The target was N(4)-acetylcytidine amidohydrolase from Shewanella sp.: MLTKITFFERFEQDILSGAKTITLRDEAESHVFAGQILPVSTFEDDRWFCDIEVIEVVPVLFSELTEQHAAQENMTLPELRRVIQEIYPGLEQLFQIRFCLVQ

The starting binder was a nanobody, numbered sequentially along its chain: QLQLQESGPGLVKPSETLSLTCTVSGGSISSSGYLWGWIRQPPGKGLEWIGHIDDDGSTKYNPSLENRVTISVDTSKNQFSLKLSSVTAADTAVYYCARIYLNLSFSPNLMVRGQGTLVTVSS

This is the structural model for those sequences.
């Protein structure tokens, strides 16, 4: 069960403003549940900056990624697919985590 | 196909400078949209970000490393490097170089990185 979640510091403001409410994770970071409260810290120095509540976790097949998934990462769909395969060759499934800021 | 390869000494004496080089092939270190970084994993611990440099030379470093870090780029060799001064046993770790996608908000552990090189600080 995941006990905290991290992001690069450059996403902190987007999370705190509510502009970022979705993240794609691999299976290792998919063990969360709706209603779970997770502390959020920066990857760079493990600094806590907020808590989030998990709203839902939805498996997403790599073959079924959409333009909306890509837009959430500021990419085109071909770019998103290429990036994922470069990081994880042969990955077939991701997990979309939707969350909201606590308070 | 992009490949990153770490090189440098595996053993460094306390108080000396750890120096590593990352050689990039299958891509250009001058490409925009990426950050070029160093991360490490001390024994039995998670990944720790050391710092990164962008394509125009701007750097950002982990504050806990107290300005002991210098990251630089050699575009003519398609390489970037890490110098970590005044090392102690606490700096013993597997060191990885990485290409970080500027716009990607996935887990920070999802980056293109080299195979890693163990650096031991020991007298």
């Amino acid at each position: 069960m995941l006990t905290k979640i991290t992001f690069f510091e450059r996403f902190e403001q987007d999370i705190l403003s509510g502009a970022k409410t979705i993240t794609l994770r691999d299976e290792a970071e998919s063990h969360v549940f709706a209603g779970q409260i997770l502390p959020v810290s920066t990857f760079e120095d493990d600094r806590w900056f907020c808590d989030i509540e998990v709203i839902e976790v939805v498996p997403v097949l790599f073959s079924e990624l959409t333009e909306q998934h890509a837009a959430q990462e500021n990419m085109t769909l071909p770019e998103l697919r290429r990036v994922i395969q470069e990081i994880y060759p042969g990955l077939e499934q991701l997990f979309q985590i939707r969350f909201c800021l606590v308070q | 196909q992009l490949q990153l390869q770490e090189s440098g000494p595996g053993l460094v004496k306390p108080s000396e400078t750890l120096s590593l080089t990352c050689t990039v092939s299958g891509g250009s270190i001058s490409s925009s949209g990426y950050l070029w970084g160093w991360i490490r994993q001390p024994p039995g611990k998670g990944l720790e970000w050391i710092g990164h440099i962008d394509d125009d030379g701007s750097t950002k470093y982990n504050p806990s490393l107290e300005n002991r870090v210098t990251i630089s780029v050699d575009t003519s060799k398609n390489q970037f490097s890490l110098k970590l001064s005044s090392v102690t046993a606490a700096d013993t770790a597997v060191y990885y170089c990485a290409r970080i996608y500027l716009n990607l908000s996935f887990s920070p552990n999802l980056m293109v990185r080299g195979q890693g090189t163990l650096v031991t600080v020991s007298s």

Nothing was measured in the laboratory; all structures and effects on binding are a model's predictions.

The first trial changed the binder's CDR3 by S105→D/F106→A/L110→G, and predicted binding was impaired. In the parent, S105 hydrogen-bonded to target K20 and E73, F106 lay against target L24, E73, L80 and I84, and L110 met target Y88. The variant could not be placed reliably. Loss of hydrophobic bulk may have contributed, but no single replacement could be blamed.

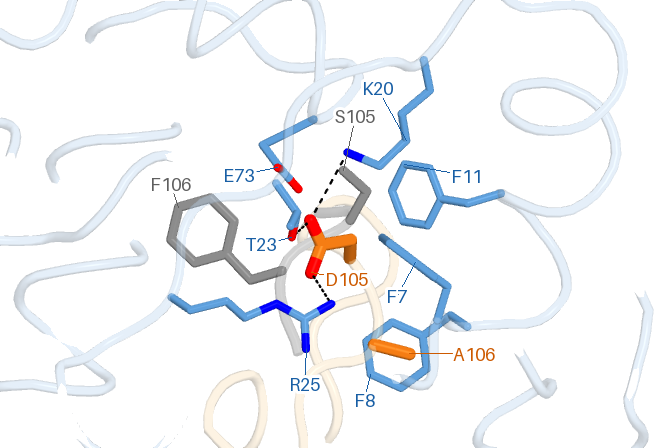
S105→D/F106→A is shown near target F11, K20 and E73, with old side chains gray, new ones orange and target residues blue. Throughout, dashed lines are the polar contacts of just the one model drawn; only those that persist from model to model count as bonds in the text.

Given S105→Q/S107→E, computed binding stayed about level. Q105 remained against target F11 and K20 but lacked the serine's hydrogen bonds to E73. E107 exchanged a hydrogen bond to target E29 for salt bridges to target K20 and R25. These gains and losses may have offset each other, and the parent was kept.

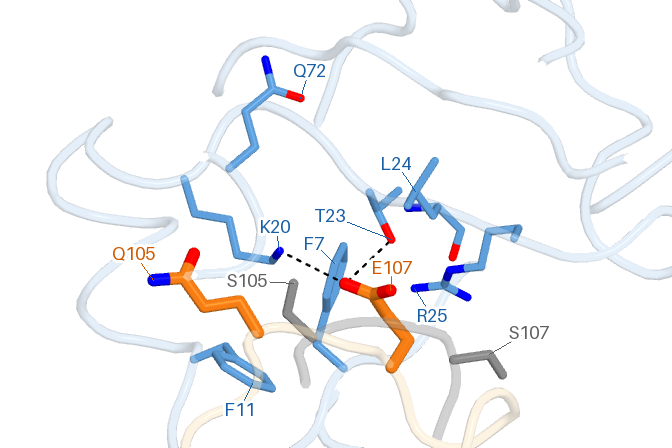
S105→Q/S107→E is shown with target F11, K20, T23 and R25.

F106→L alone was predicted to leave the nanobody binding about as tightly. The smaller leucine still touched target L24 and E73 and added a backbone hydrogen bond to E73, but no longer reached L80 or I84. The aromatic ring thus appeared dispensable, although the replacement was not adopted.

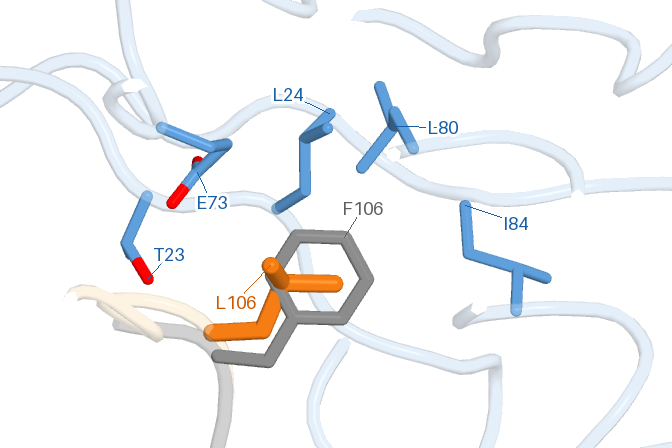
F106→L is shown among target L24, E73, L80 and I84.

Y101→N/S105→D was evaluated next, and the prediction was unfavorable. In the parent's CDR3, Y101 rested on V83 and I87 of a target helix and hydrogen-bonded to its E86. Removing that ring while altering the hydrogen bonds of S105 may have unsettled the loop, but there was no dependable model of the complex to confirm this.

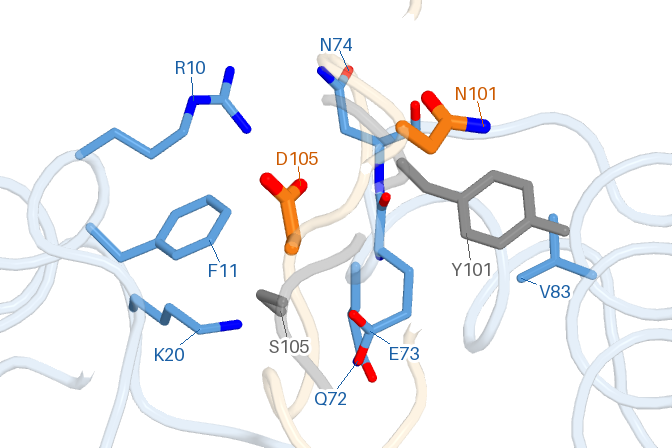
Y101→N/S105→D is shown with target R10, K20, E73 and V83.

Changing the binder by I29→V/S105→D/F106→L had no net effect on modelled binding. Binder position 29, in CDR1, made no lasting target contact with either side chain. D105 formed salt bridges to target K20 and R25 but sat near the like charge of E73, while L106 touched only target L24. Repulsion and reduced packing plausibly balanced the new attraction, and the parent stood.

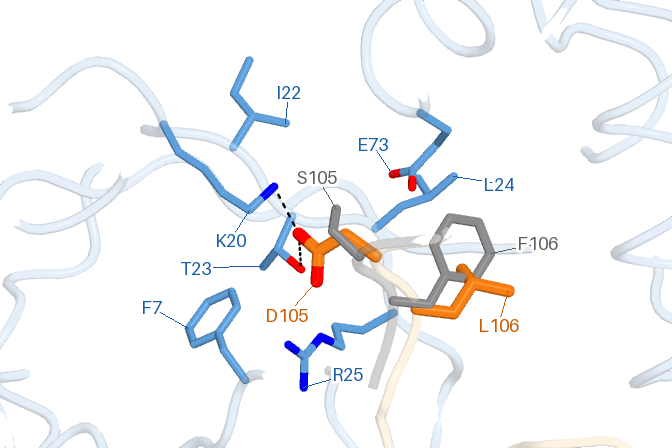
S105→D/F106→L is shown beside target K20, L24, R25 and E73.

With L110→I, expected binding held roughly steady. The isoleucine kept the contact with target Y88 and added I87, while binder Y101 lost its hydrogen bonds to target R10 and E86. The exchange of similar hydrophobic side chains seemed only to redistribute contacts, and the starting design remained the parent.

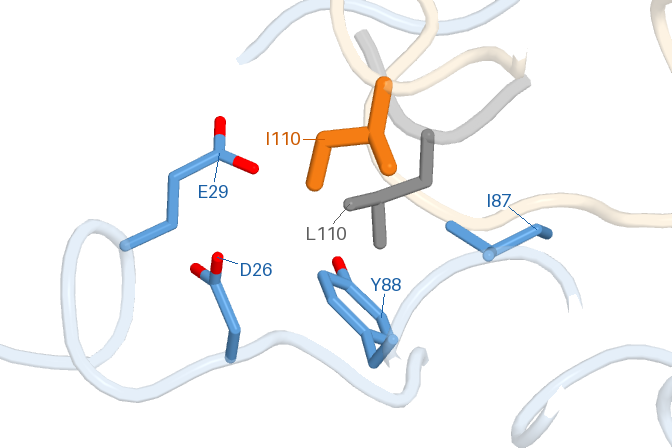
L110→I is shown next to target I87 and Y88.

According to the model, I100→E/Y101→N left the nanobody binding far more tightly. E100, in CDR3, preserved the isoleucine's contact with target F8 and added a salt bridge to target R10. N101 gave up the tyrosine's contacts with target V83, E86 and I87 but retained the backbone hydrogen bond to R10. Glutamate plausibly suited the site because its methylene groups can lie against a ring while its carboxylate pairs with arginine. The trial did not separate the two replacements, and both were carried into the new parent.

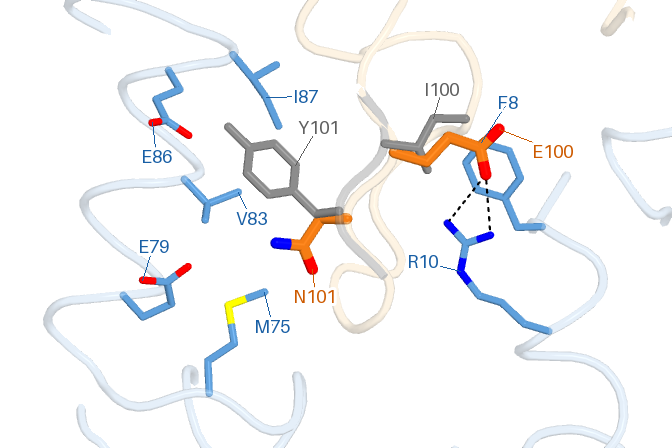
I100→E/Y101→N is shown with target F8, R10, V83 and E86.

For P108→W/L110→Y, the computed verdict was strongly unfavorable. Binder P108 had nestled against target T6, F7, F8 and F43, whereas tryptophan reached only F43. Y110 gained contacts with target R25 and I87 and hydrogen bonds to D26. Two large rings may have fitted this part of CDR3 poorly despite those additions, though their separate effects were unresolved.

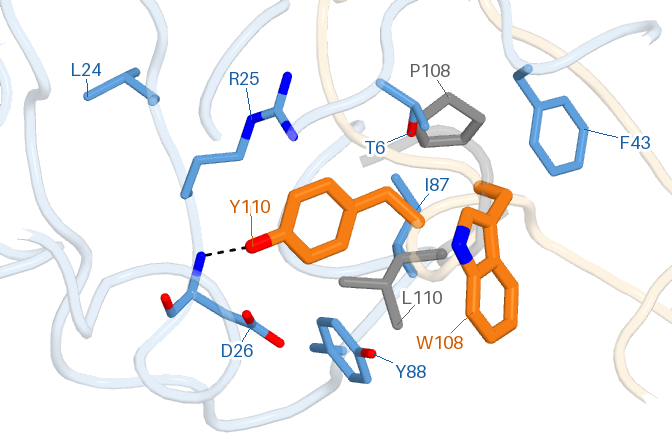
P108→W/L110→Y is shown with target T6, D26, F43 and Y88.

The binder was then changed by I29→V/E100→I, and a large predicted impairment followed. The variant yielded no trustworthy binding arrangement. Since binder I29 had no stable target contact and valine there had been tolerated earlier, loss of the salt bridge from E100 to target R10 was the likelier cause.

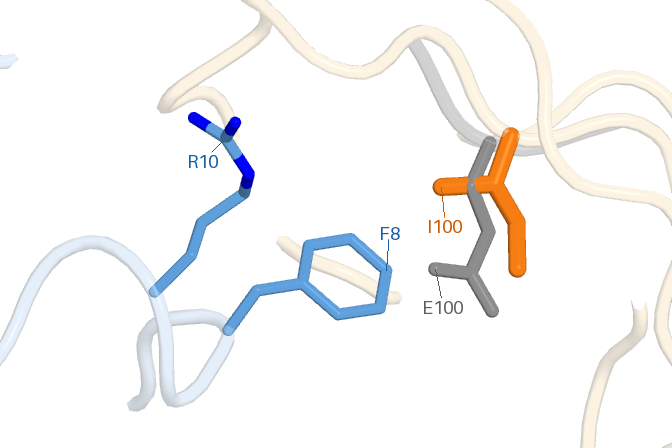
E100→I is shown beside target F8 and R10.

Given L35→Y/N101→Y/S105→D, modelled binding dropped. In CDR1, Y35 leaned on target R10, which leucine had only grazed. Y101 met target M75 and V83 and hydrogen-bonded to E79, and D105 paired with target K20 while lying near the acidic E73. Meanwhile, binder N103 lost its hydrogen bond to target N74 and its contact with M75, and framework L47 left target F43. These mixed changes did not identify a cause.

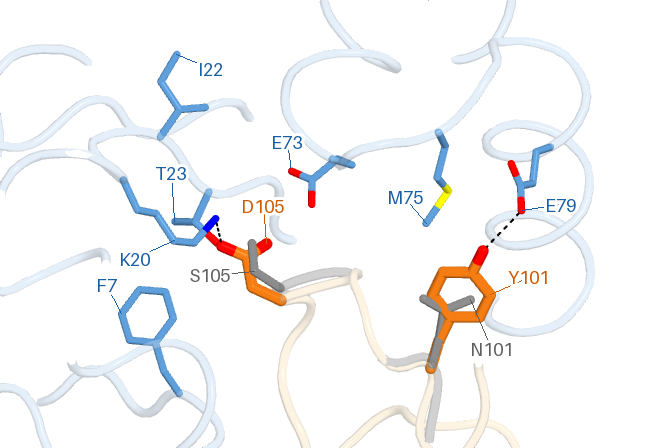
N101→Y/S105→D is shown with target K20, E73, M75 and E79.

E100→I/F106→L was expected to leave the nanobody binding far less tightly. In the parent, E100 paired with target R10, and F106 contacted target L24, I84 and L94; the variant's position on the target was uncertain. Because F106→L had been neutral in the starting design, this result again suggested that the charge at binder position 100 mattered.

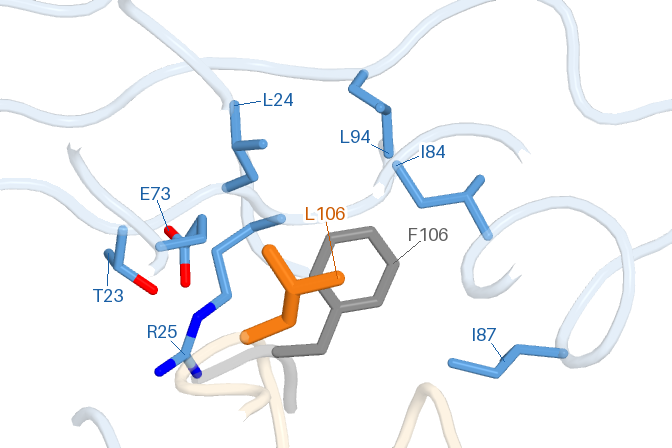
F106→L is shown among target L24, I84 and L94.

S105→D/F106→L/S107→G was assessed, and the prediction was favorable. D105 made salt bridges to target K20 and R25, where serine had offered hydrogen bonds, and L106 kept only the contact with target L24. G107 gave up the serine's packing against target R25 and its hydrogen bond to E29. The first two replacements had brought no gain alongside I29→V, so the flexibility of glycine may have helped the loop accommodate the aspartate, though the parent also differed between those trials. All three were carried forward.

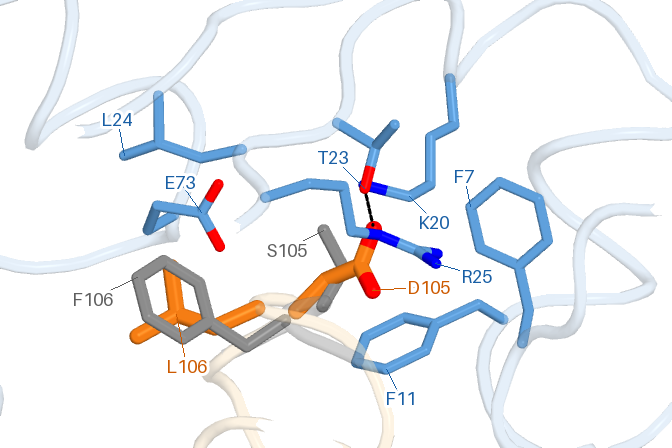
S105→D/F106→L is shown with target F11, K20, L24 and R25.

Changing this parent by L110→G enhanced predicted binding. Leucine had lain against target D26 and I87, whereas glycine scarcely brushed I87 and Y88. Elsewhere, binder N103 regained its hydrogen bond to the backbone of target N74. The local contacts did not explain the gain, although a more flexible loop may have settled more comfortably. G110 became part of the parent.

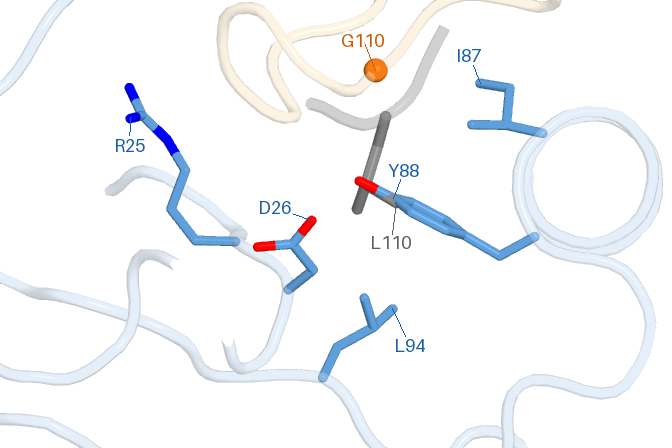
L110→G is shown near target D26, I87 and Y88.

With L106→Y, computed binding fell sharply. Tyrosine abandoned the leucine's contact with target L24 and lay against R25 and E29, hydrogen-bonding to the latter. Binder framework contacts with target F43 and D45 disappeared, and binder R99 approached the like-charged target R82. As phenylalanine had been tolerated in earlier parents, the hydroxyl may have been ill suited to the hydrophobic site, shifting the binder.

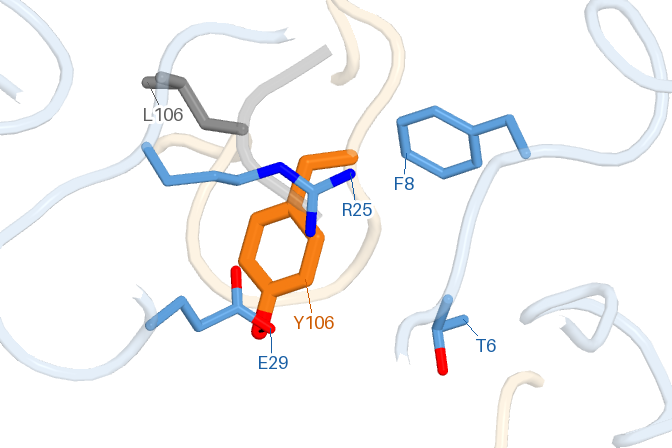
L106→Y is shown with target T6, F8, R25 and E29, with the old binder superimposed on the new pose.

In the model, R99→I left the nanobody binding about as tightly as its parent. This CDR3 position traded a salt bridge to target E86 for hydrophobic contact with I87. Binder L2 and Y34 picked up hydrogen bonds to target E86, perhaps compensating, while L106 lost touch with target L24. The replacement was not kept.

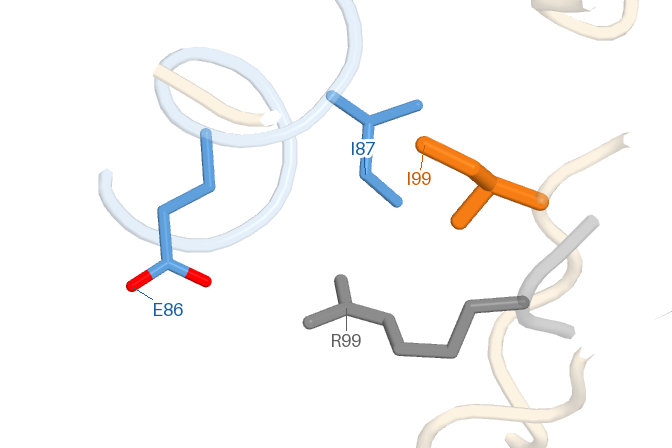
R99→I is shown beside target E86 and I87.

D105→K was evaluated, and its predicted effect was strongly unfavorable. Aspartate had formed salt bridges with target K20 and R25. Lysine lost both and placed a positive charge near K20. Its contact with target E73 and new hydrogen bond to the backbone of Q72 apparently could not make up for the charge reversal.

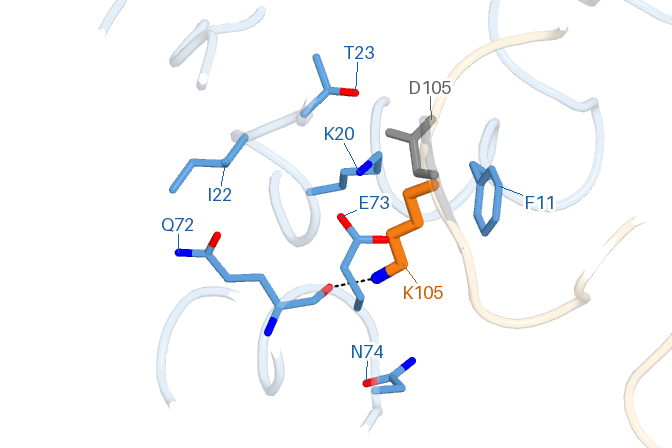
D105→K is shown with target K20, T23, Q72 and E73.

The best design overall carried I100→E/Y101→N/S105→D/F106→L/S107→G/L110→G and was predicted to bind far better than the starting nanobody, with a confidently modelled interface: QLQLQESGPGLVKPSETLSLTCTVSGGSISSSGYLWGWIRQPPGKGLEWIGHIDDDGSTKYNPSLENRVTISVDTSKNQFSLKLSSVTAADTAVYYCARENLNLDLGPNGMVRGQGTLVTVSS

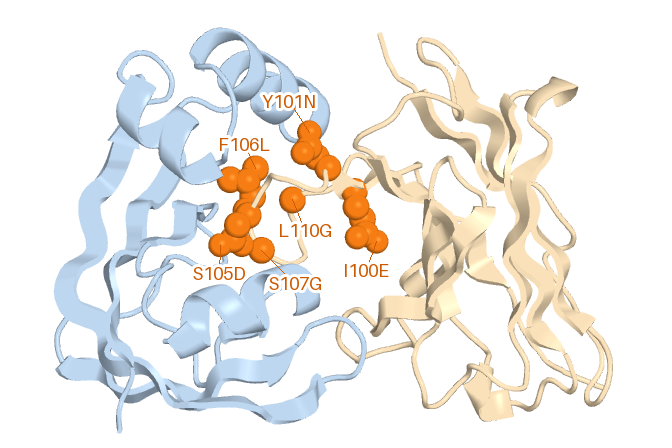
The whole final complex is shown with the target pale blue, the binder pale orange and side chains that differ from the start as orange spheres.

The predictions favored an interface carried by CDR3, with acidic side chains facing the target's basic residues. Glutamate at binder position 100 paired with target R10, and aspartate at 105 paired with target K20 and R25. The aspartate depended on context, perhaps because target E73 lay close by, and featured in a gain only when introduced with L106 and G107. Binder position 106 suited leucine or phenylalanine against target L24, and glycine was preferred to leucine at 110 in the remodelled loop. Unchanged binder residues supplied further contacts: L104 with target M75 and V83, P108 and framework I39, L47 and W49 with target F43, and CDR2 K60 with target E9. Binder position 99 accepted arginine or isoleucine. The predictions argued against lysine at 105, tyrosine at 106, large aromatic residues at 108 and 110 together, and combinations that removed the glutamate at 100.